The target was the bacterial small ribosomal subunit protein bS6, with the sequence: MRKYEGMIIIDPKLEEEKIKEKIEDVKKIIEKKGKIEKIDEWGKRQLAYPIKKREEGYYLVIEFEADGSVIQDLRKHMDIGTDYLRYMFIRR

The starting design was a minibinder of 91 residues: GEPLYRLPGTKLEFSRRSIMQILAPGSPKKGESVIMDKEAIDKMTPEELKIRVLKGIELLLKQGLLDKDYKKEDFENVSAENIRKFFKSIL

Folding the sequences together gives this model.
């Protein structure tokens, strides 16, 4: 079990309901093998450079404790399709 | 309030959230690790450390999260090791 802080950027052009669905998908994956400590929706922010022609992203920061295998589960989910623009995890 | 982290050798202070954005590569490089930890920061070259701080400051200005009175002189002599220590402070 390790502590992680994930920064996940969701396509800002998705409807609000769809963004909430994408957040819930991430939460469910983490909760299967770990424990969420904090969720912080930063909202729409400009990107450092365009990703998939988006100049903004919907930023989600989530603090959780899990086995490292959950990172692979999250990558597998978020790499499907185009709804997640980017993600990075800080490992403590 | 949220704690602030000073870039050593300067008067610049950043929130944890701002440092996270600086550390996020935002890069589309193939095969790049998505996990940032102390080991990953230790492997960064002095050039990479300085480029990340520069690009991160530009991002924060763009987002309105850093004072427009920021000047290049405020960090131009910061050593790479001070930058590395700064990045590790949130880990």
């Amino acid at each position: 079990m390790r502590k992680y802080e994930g920064m996940i950027i969701i396509d800002p052009k998705l409807e609000e309901e769809k963004i909430k669905e994408k957040i819930e998908d991430v939460k469910k994956i983490i909760e299967k093998k770990g424990k969420i400590e904090k969720i912080d929706e930063w909202g729409k922010r400009q990107l450092a450079y365009p990703i998939k022609k988006r100049e903004e992203g919907y930023y989600l920061v989530i603090e959780f404790e899990a086995d490292g295998s959950v990172i692979q589960d999250l990558r597998k989910h978020m790499d499907i399709g185009t709804d997640y623009l980017r993600y990075m995890f800080i490992r403590r | 309030g949220e704690p602030l982290y000073r870039l050593p050798g300067t008067k610049l202070e950043f929130s944890r959230r701002s440092i996270m954005q600086i550390l996020a590569p935002g890069s589309p490089k193939k095969g790049e690790s998505v996990i940032m930890d102390k080991e990953a920061i230790d492997k960064m070259t002095p050039e990479e450390l300085k480029i990340r701080v520069l690009k991160g400051i530009e991002l924060l200005l763009k987002q309105g999260l850093l004072d427009k009175d920021y000047k290049k002189e405020d960090f131009e002599n910061v050593s790479a090791e001070n930058i590395r220590k700064f990045f590790k402070s949130i880990l």

The site lay across the target's β-sheet, where Met7, Trp42, Met88 and Ile90 offered a largely nonpolar surface beside the acidic Glu5. A loop carrying Leu47, Ala48 and Tyr49 and a helix carrying Arg75 bordered it. The binder laid its first helix on the sheet, ran the following loop along the target's Phe89 and Arg91, and reached the Leu47 loop with its third helix. All structures and binding effects described here were computed, not measured. Each step modified the incumbent, the best design up to that point.

For M36G with L65V, the predicted outcome was a loss of affinity. Binder Met36 had rested on target Ile90 and made backbone hydrogen bonds with Phe89 and Arg91, whereas glycine only grazed that strand, perhaps because it left the loop too flexible. Binder position 65 had little contact before or after.

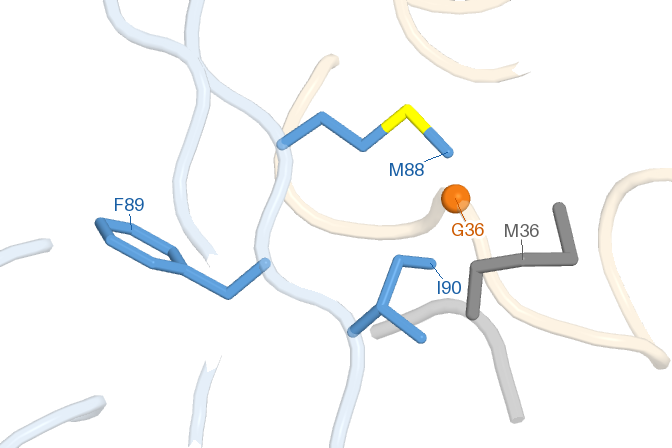
M36G beside target Met88, Phe89 and Ile90, with the old side chain gray, the new one orange and target residues blue. These views use one predicted model apiece and draw its polar contacts as dashes; some don't hold up in repeat predictions, and the text doesn't count them.

The model suggested that R16F with L59M left affinity far lower than before. Binder Arg16 had formed a salt bridge with target Glu5, which phenylalanine cannot do, and binder Leu59 had lain against the target's Leu47 and Ala48. The variant could not be placed reliably, so its contacts were unknown.

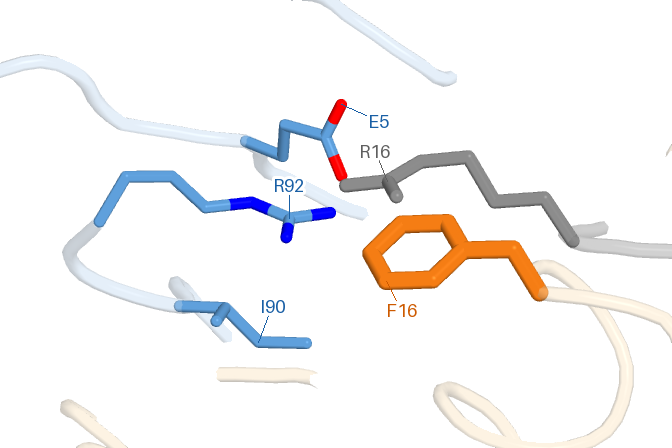
R16F with target Glu5, Ile90 and Arg92.

When it came to M20D with V34A, predicted binding got much worse, and no dependable arrangement emerged. Binder Met20 had covered target Glu5, Val61 and Ile90, so aspartate would probably have buried a charge next to another acid. Alanine also offered less surface than valine to target Arg75 and Tyr87.

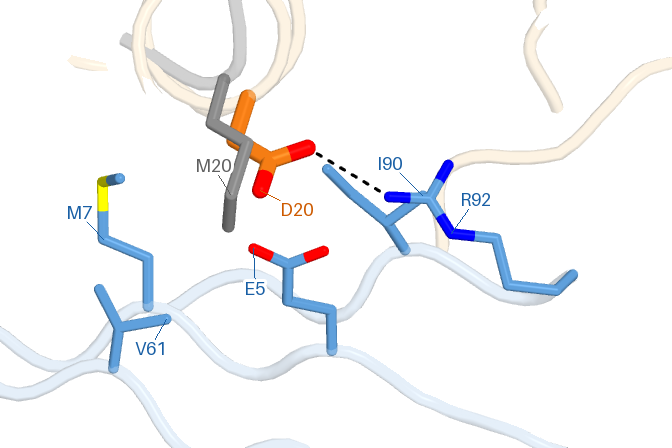
M20D among target Glu5, Met7, Val61 and Ile90.

For R16I with L23H, the prediction was a large loss of affinity, with the binder's position uncertain. Isoleucine could not keep the salt bridge to target Glu5, and histidine put a polar ring where binder Leu23 had brushed the target's Met88 and Ile90. Either replacement might have been responsible.

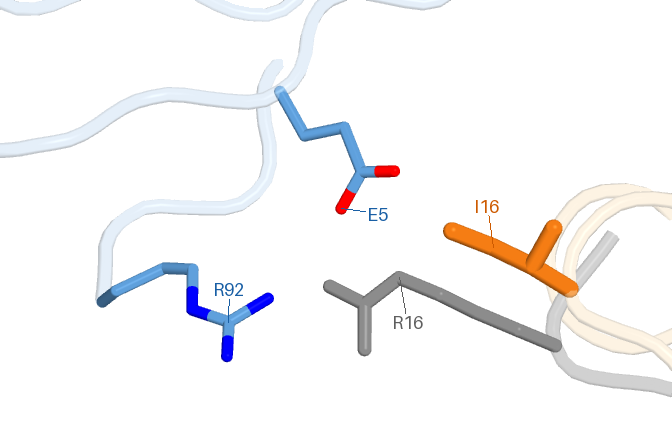
R16I laid onto the earlier design's pose, with target Glu5 and Arg92.

The model indicated that R16E with K62E left affinity lower than the incumbent's. An acid at binder position 16 would be expected to repel target Glu5, while binder Lys62 had only skimmed the target's Leu47 loop. With no trustworthy structure, it was unclear why this pair cost less than those with nonpolar residues at position 16.

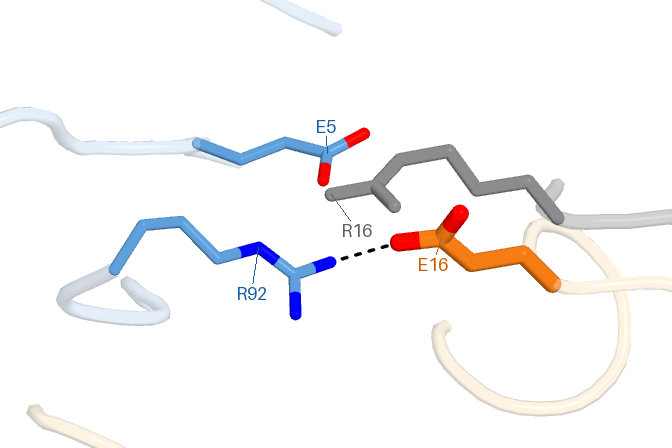
R16E with target Glu5 and Arg92.

With R17N and Q21W, predicted binding got worse. Binder Trp21 kept the glutamine's contact with target Trp42 and added packing and a hydrogen bond to Tyr59. Binder Asn17 still touched Trp42 but lacked the arginine's salt bridge to target Asp40, and the binder's loop lost contacts with target Arg91. The local gains apparently did not cover these losses.

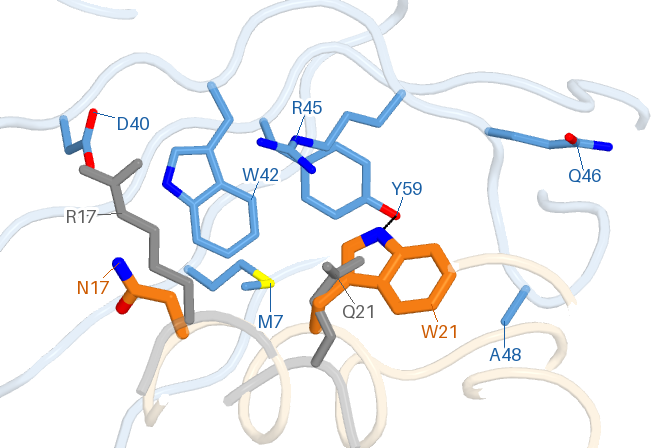
Q21W and R17N near target Asp40, Trp42, Arg45 and Tyr59.

For P28K with D37G, the computed outcome was a loss of affinity. Binder Pro28 had leaned on target Tyr49, and binder Asp37 had formed a salt bridge with target Arg91. Their replacements made only glancing contacts. The binder shifted, and its Val34 lost the backbone hydrogen bond to target Phe89, suggesting a loosened loop.

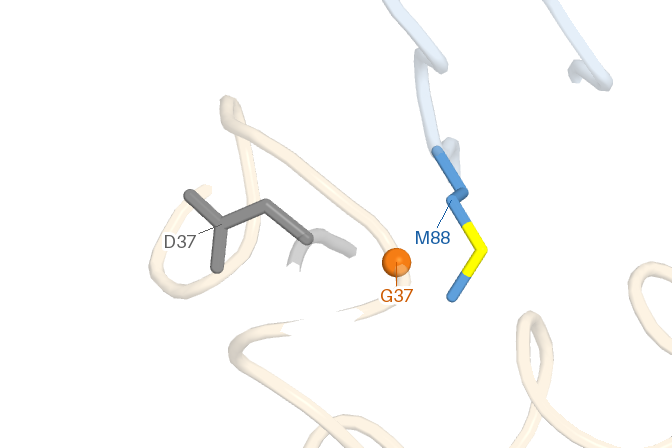
D37G near target Met88, with the old binder laid onto the new pose.

The model put affinity far lower after R16V with L59A, and found no convincing placement. Valine removed the charge that had paired with target Glu5, and alanine removed most of the side chain that had met target Leu47 and Ala48. The repeated losses pointed to a role for binder Arg16, although it had never been replaced alone.

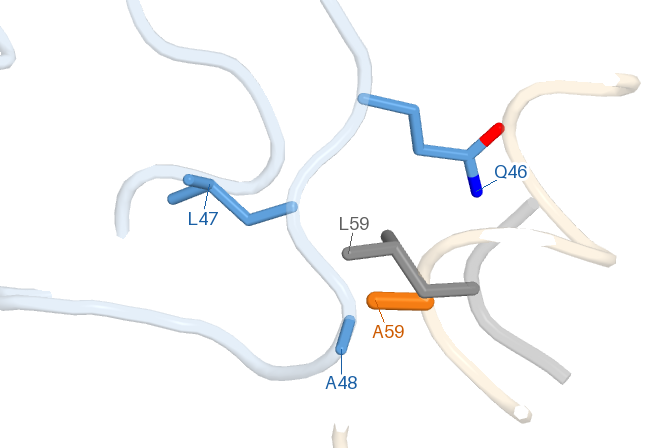
L59A with target Gln46, Leu47 and Ala48.

When it came to V34W with M36Y, predicted binding got far worse. Both original binder residues had paired their backbones with the target strand around Phe89. Two bulky rings may have obstructed that close approach, but the modelled complex was too uncertain to show it.

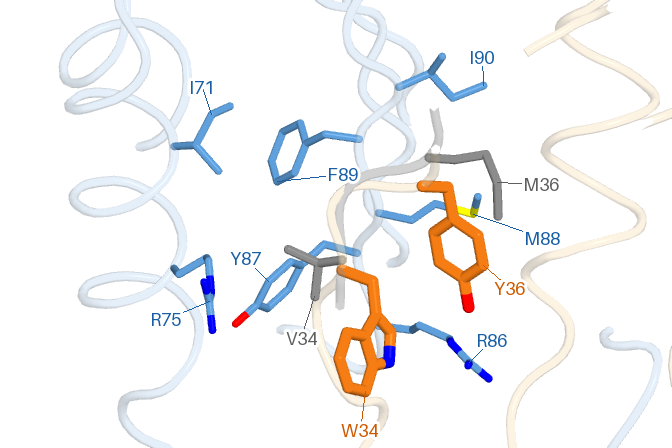
V34W and M36Y with target Arg75, Tyr87, Phe89 and Ile90.

For R17H with L59V, the predicted outcome was reduced affinity, so the starting design remained the incumbent. Binder His17 stayed against target Trp42 and hydrogen-bonded to Glu5, but gave up the salt bridge to Asp40. Binder Val59 still packed on the target's Leu47 loop. Exchanging a charged pair for a hydrogen bond was one plausible cost.

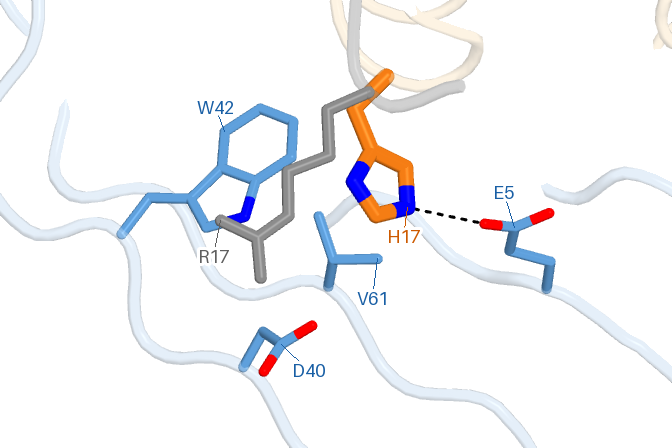
R17H among target Glu5, Asp40, Trp42 and Val61.

The model suggested that A24I with V34P left affinity higher than before, and both were carried forward. Binder Ala24 had scarcely reached the sheet, whereas isoleucine packed against target Met7, Ile9, Arg86, Tyr87 and Met88. Binder Pro34 kept the valine's contacts and added packing on target Ile71 and Phe89. Even the backbone hydrogen bond survived, since proline, though lacking an amide hydrogen, can accept one through its carbonyl. Filling a nonpolar gap and stiffening the loop may both have helped.

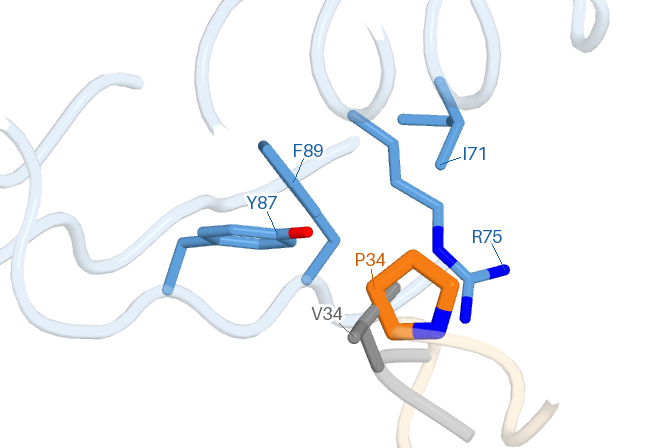
V34P with target Ile71, Arg75, Tyr87 and Phe89.

With P25T and I35N, predicted binding got better, and the pair joined the incumbent. Binder Pro25 had touched target Met88 and hydrogen-bonded through its backbone to Tyr49 and Arg86. Threonine instead packed on Leu47 and Tyr49, and the neighbouring binder Gly26 paired its backbone with that of Tyr49. Binder residue 35 left target Ile71 and Arg91 for Tyr87. The binder had shifted, and its Pro34 now bonded to the backbone of target Tyr87 in place of Phe89, so the gain may have belonged to the new arrangement as a whole.

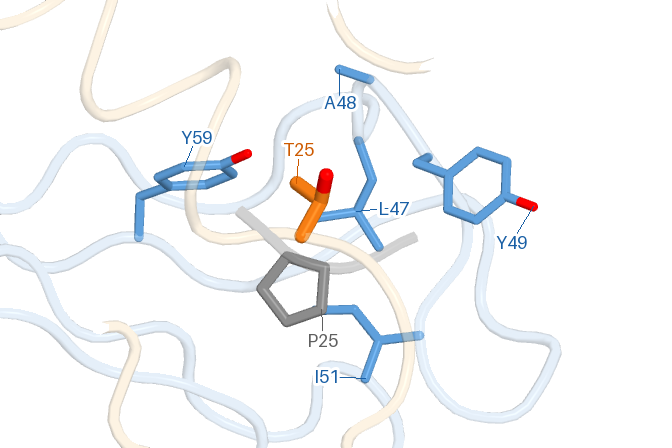
P25T near target Leu47, Ala48 and Tyr49, with the old binder laid onto the new pose.

For I22V with P34V, the prediction was a large loss of affinity. Binder Val34 kept the backbone pairing with target Tyr87 but lost the proline's contact with Asp79 and its hydrogen bond to Arg86. Binder Gly26 also lost its bonds to target Pro50 and Arg86. Since binder Ile22 had hardly met the target, removing the proline seemed the likelier cause.

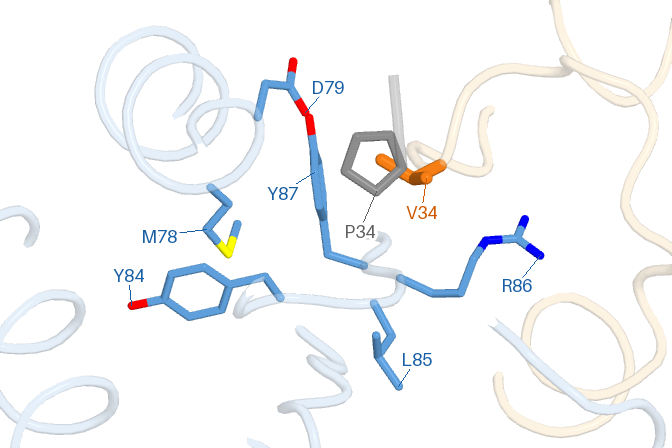
P34V with target Asp79, Arg86 and Tyr87.

The model indicated that I24A with N35I, which restored two starting residues, left affinity far below the incumbent's. Of the isoleucine's broad packing on the sheet, binder Ala24 retained only target Met88, along with a backbone hydrogen bond to Arg86. Binder Ile35 returned to target Ile71 and Arg91 as the pose moved. The vacated surface and the displaced loop could each have contributed.

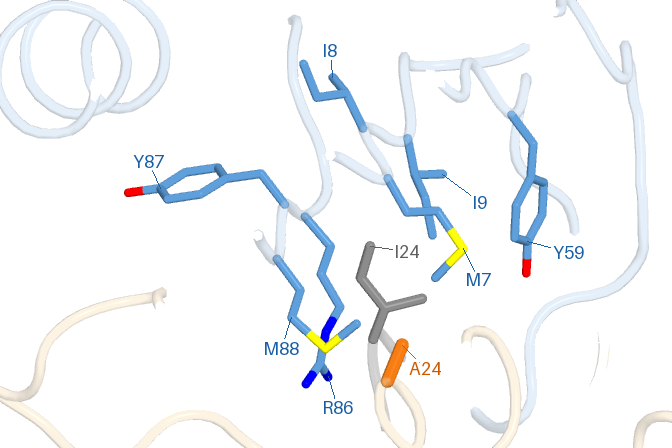
I24A among target Met7, Ile9, Arg86, Tyr87 and Met88.

When it came to N35W with K55F, predicted binding got much worse. Binder Trp35 exchanged target Tyr87 for Tyr4, Ile71 and Arg91, and binder Gly26 lost its backbone bond to target Tyr49. Binder Phe55, like the lysine, made only slight contact. As with isoleucine, a nonpolar residue at position 35 may have drawn the loop toward Ile71 at the expense of contacts elsewhere.

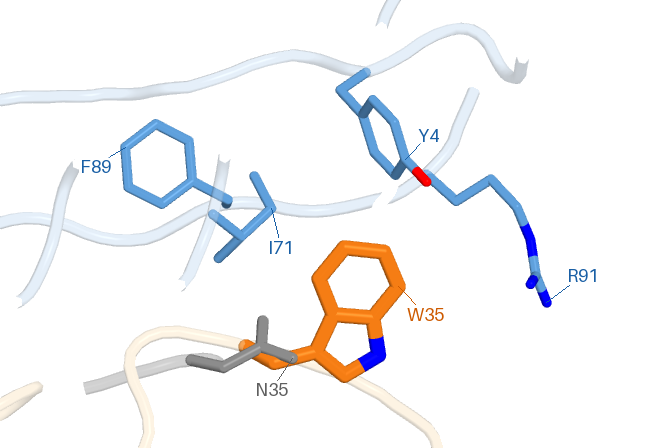
N35W near target Tyr4, Ile71 and Arg91, with the old binder laid onto the new pose.

For T25L with P34Y, the computed outcome was a steep loss of affinity. Binder Leu25 reached target Ile9, Leu47 and Ala48, while binder Tyr34 hydrogen-bonded to target Gln72 and moved its backbone pairing from Tyr87 back to Phe89. In the shifted complex, binder Gly26 lost its bonds to target Tyr49 and Pro50. The larger side chains found partners, but apparently displaced more useful backbone interactions.

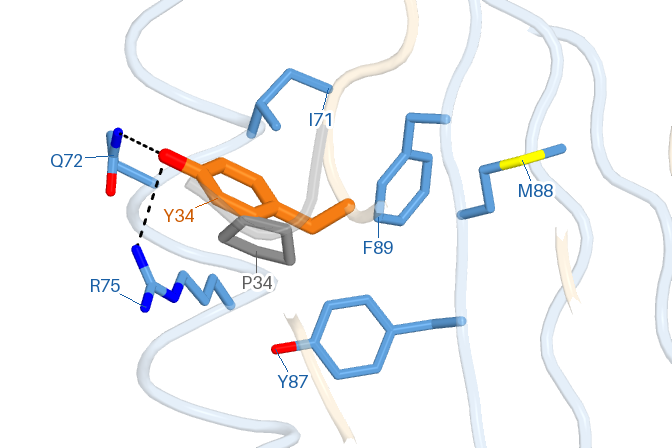
P34Y near target Gln72, Arg75, Tyr87 and Phe89, with the old binder laid onto the new pose.

The model put affinity far lower after L59F with K62Y. Binder Phe59 met target Gln46 and Ala48 just as leucine had, and binder position 62 remained marginal, so the local contacts did not explain the result. Farther away, binder Gly26 again lost its bonds to target Tyr49 and Pro50, possibly an indirect effect of the added bulk.

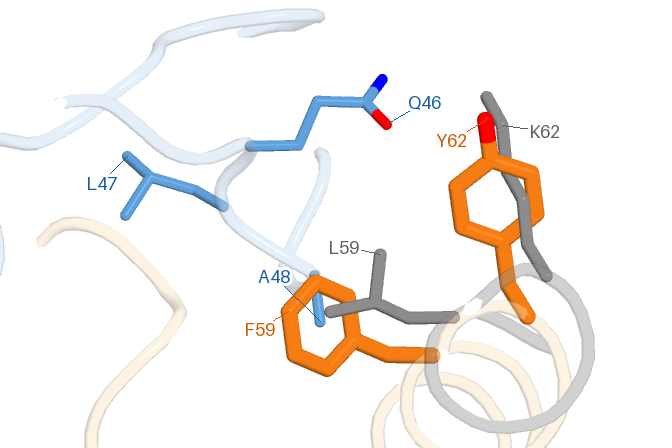
L59F and K62Y beside target Gln46, Leu47 and Ala48.

With L23F and R52N, predicted binding got worse. Replacing binder Arg52 removed a positive charge near target Arg86, which might have been expected to help. However, binder Phe23 only grazed target Met88, where leucine had packed, and the backbone bonds from binder Gly26 to target Tyr49 and Pro50 disappeared. These losses may have outweighed any relief of repulsion.

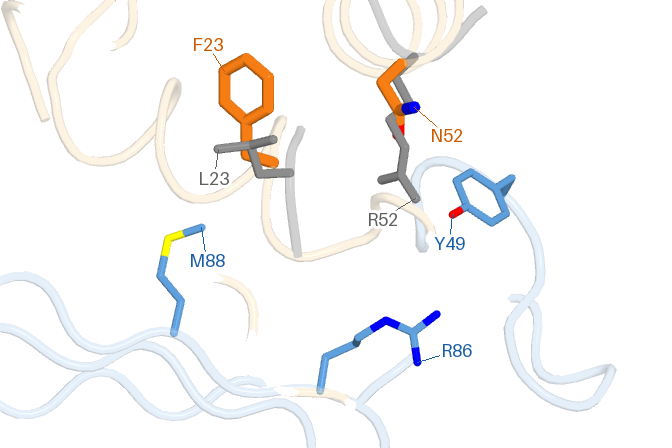
R52N and L23F with target Tyr49, Arg86 and Met88.

For M36I with L65R, the predicted outcome was a gain of affinity, and both were kept. Binder Ile36 preserved the methionine's backbone bond to target Tyr87 and its contact with Met88, and added packing on Arg86. Binder Thr25 also gained target Ala48. A β-branched residue suits an extended backbone, which may explain the gain. Binder position 65 made no lasting contact with the target in either form, although an indirect contribution could not be excluded.

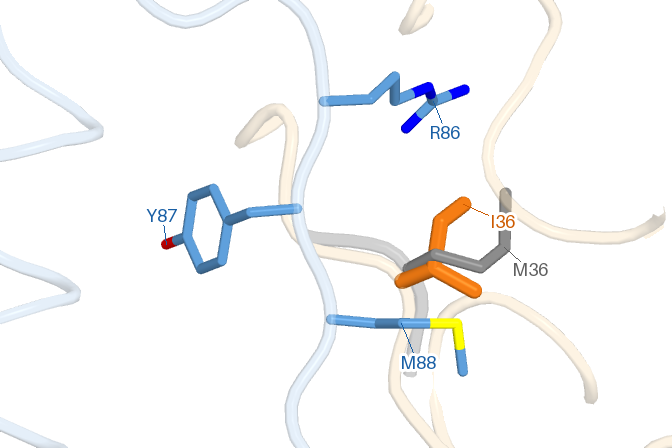
M36I with target Arg86, Tyr87 and Met88.

The best design overall carried A24I, P25T, V34P, I35N, M36I and L65R. It was predicted to bind far better than the starting design, and its interface was modelled with confidence. Its sequence was: GEPLYRLPGTKLEFSRRSIMQILITGSPKKGESPNIDKEAIDKMTPEELKIRVLKGIELLLKQGRLDKDYKKEDFENVSAENIRKFFKSIL

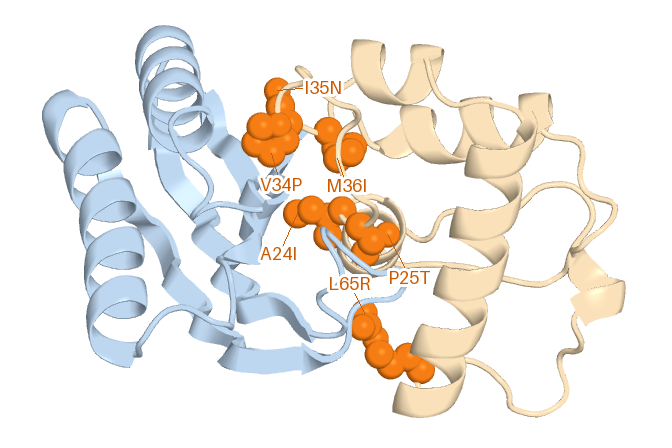
The final complex, with the target pale blue, the binder pale orange and the side chains that differ from the start as orange spheres.

Taken together, the predictions favored a binder that covered the target's sheet with nonpolar side chains and secured its borders with backbone hydrogen bonds, although paired replacements left each residue's share an inference. In the binder's first helix, they favored arginines at 16 and 17 facing target Glu5 and Glu63, methionine at 20 over Met7, Met88 and Ile90, and leucine at 23 against Met88. In the binder's loop, they favored a branched aliphatic residue at 24 to cover the sheet, threonine at 25 against the target's Tyr49 loop, and proline, asparagine and isoleucine at 34 to 36 along target Arg86 to Met88.

The changes to avoid, by the same predictions, were removing the positive charge at binder position 16 or 17, placing an acid at 20, trimming 24 to alanine or 36 to glycine, and introducing aromatic rings at 34 or large nonpolar residues at 35. Added bulk around binder positions 59 and 62 was also disfavored. Once binder Gly26 had paired with the backbone of the target's Tyr49 and Pro50, every variant that broke either bond was predicted to bind less well, whatever side-chain contacts it gained.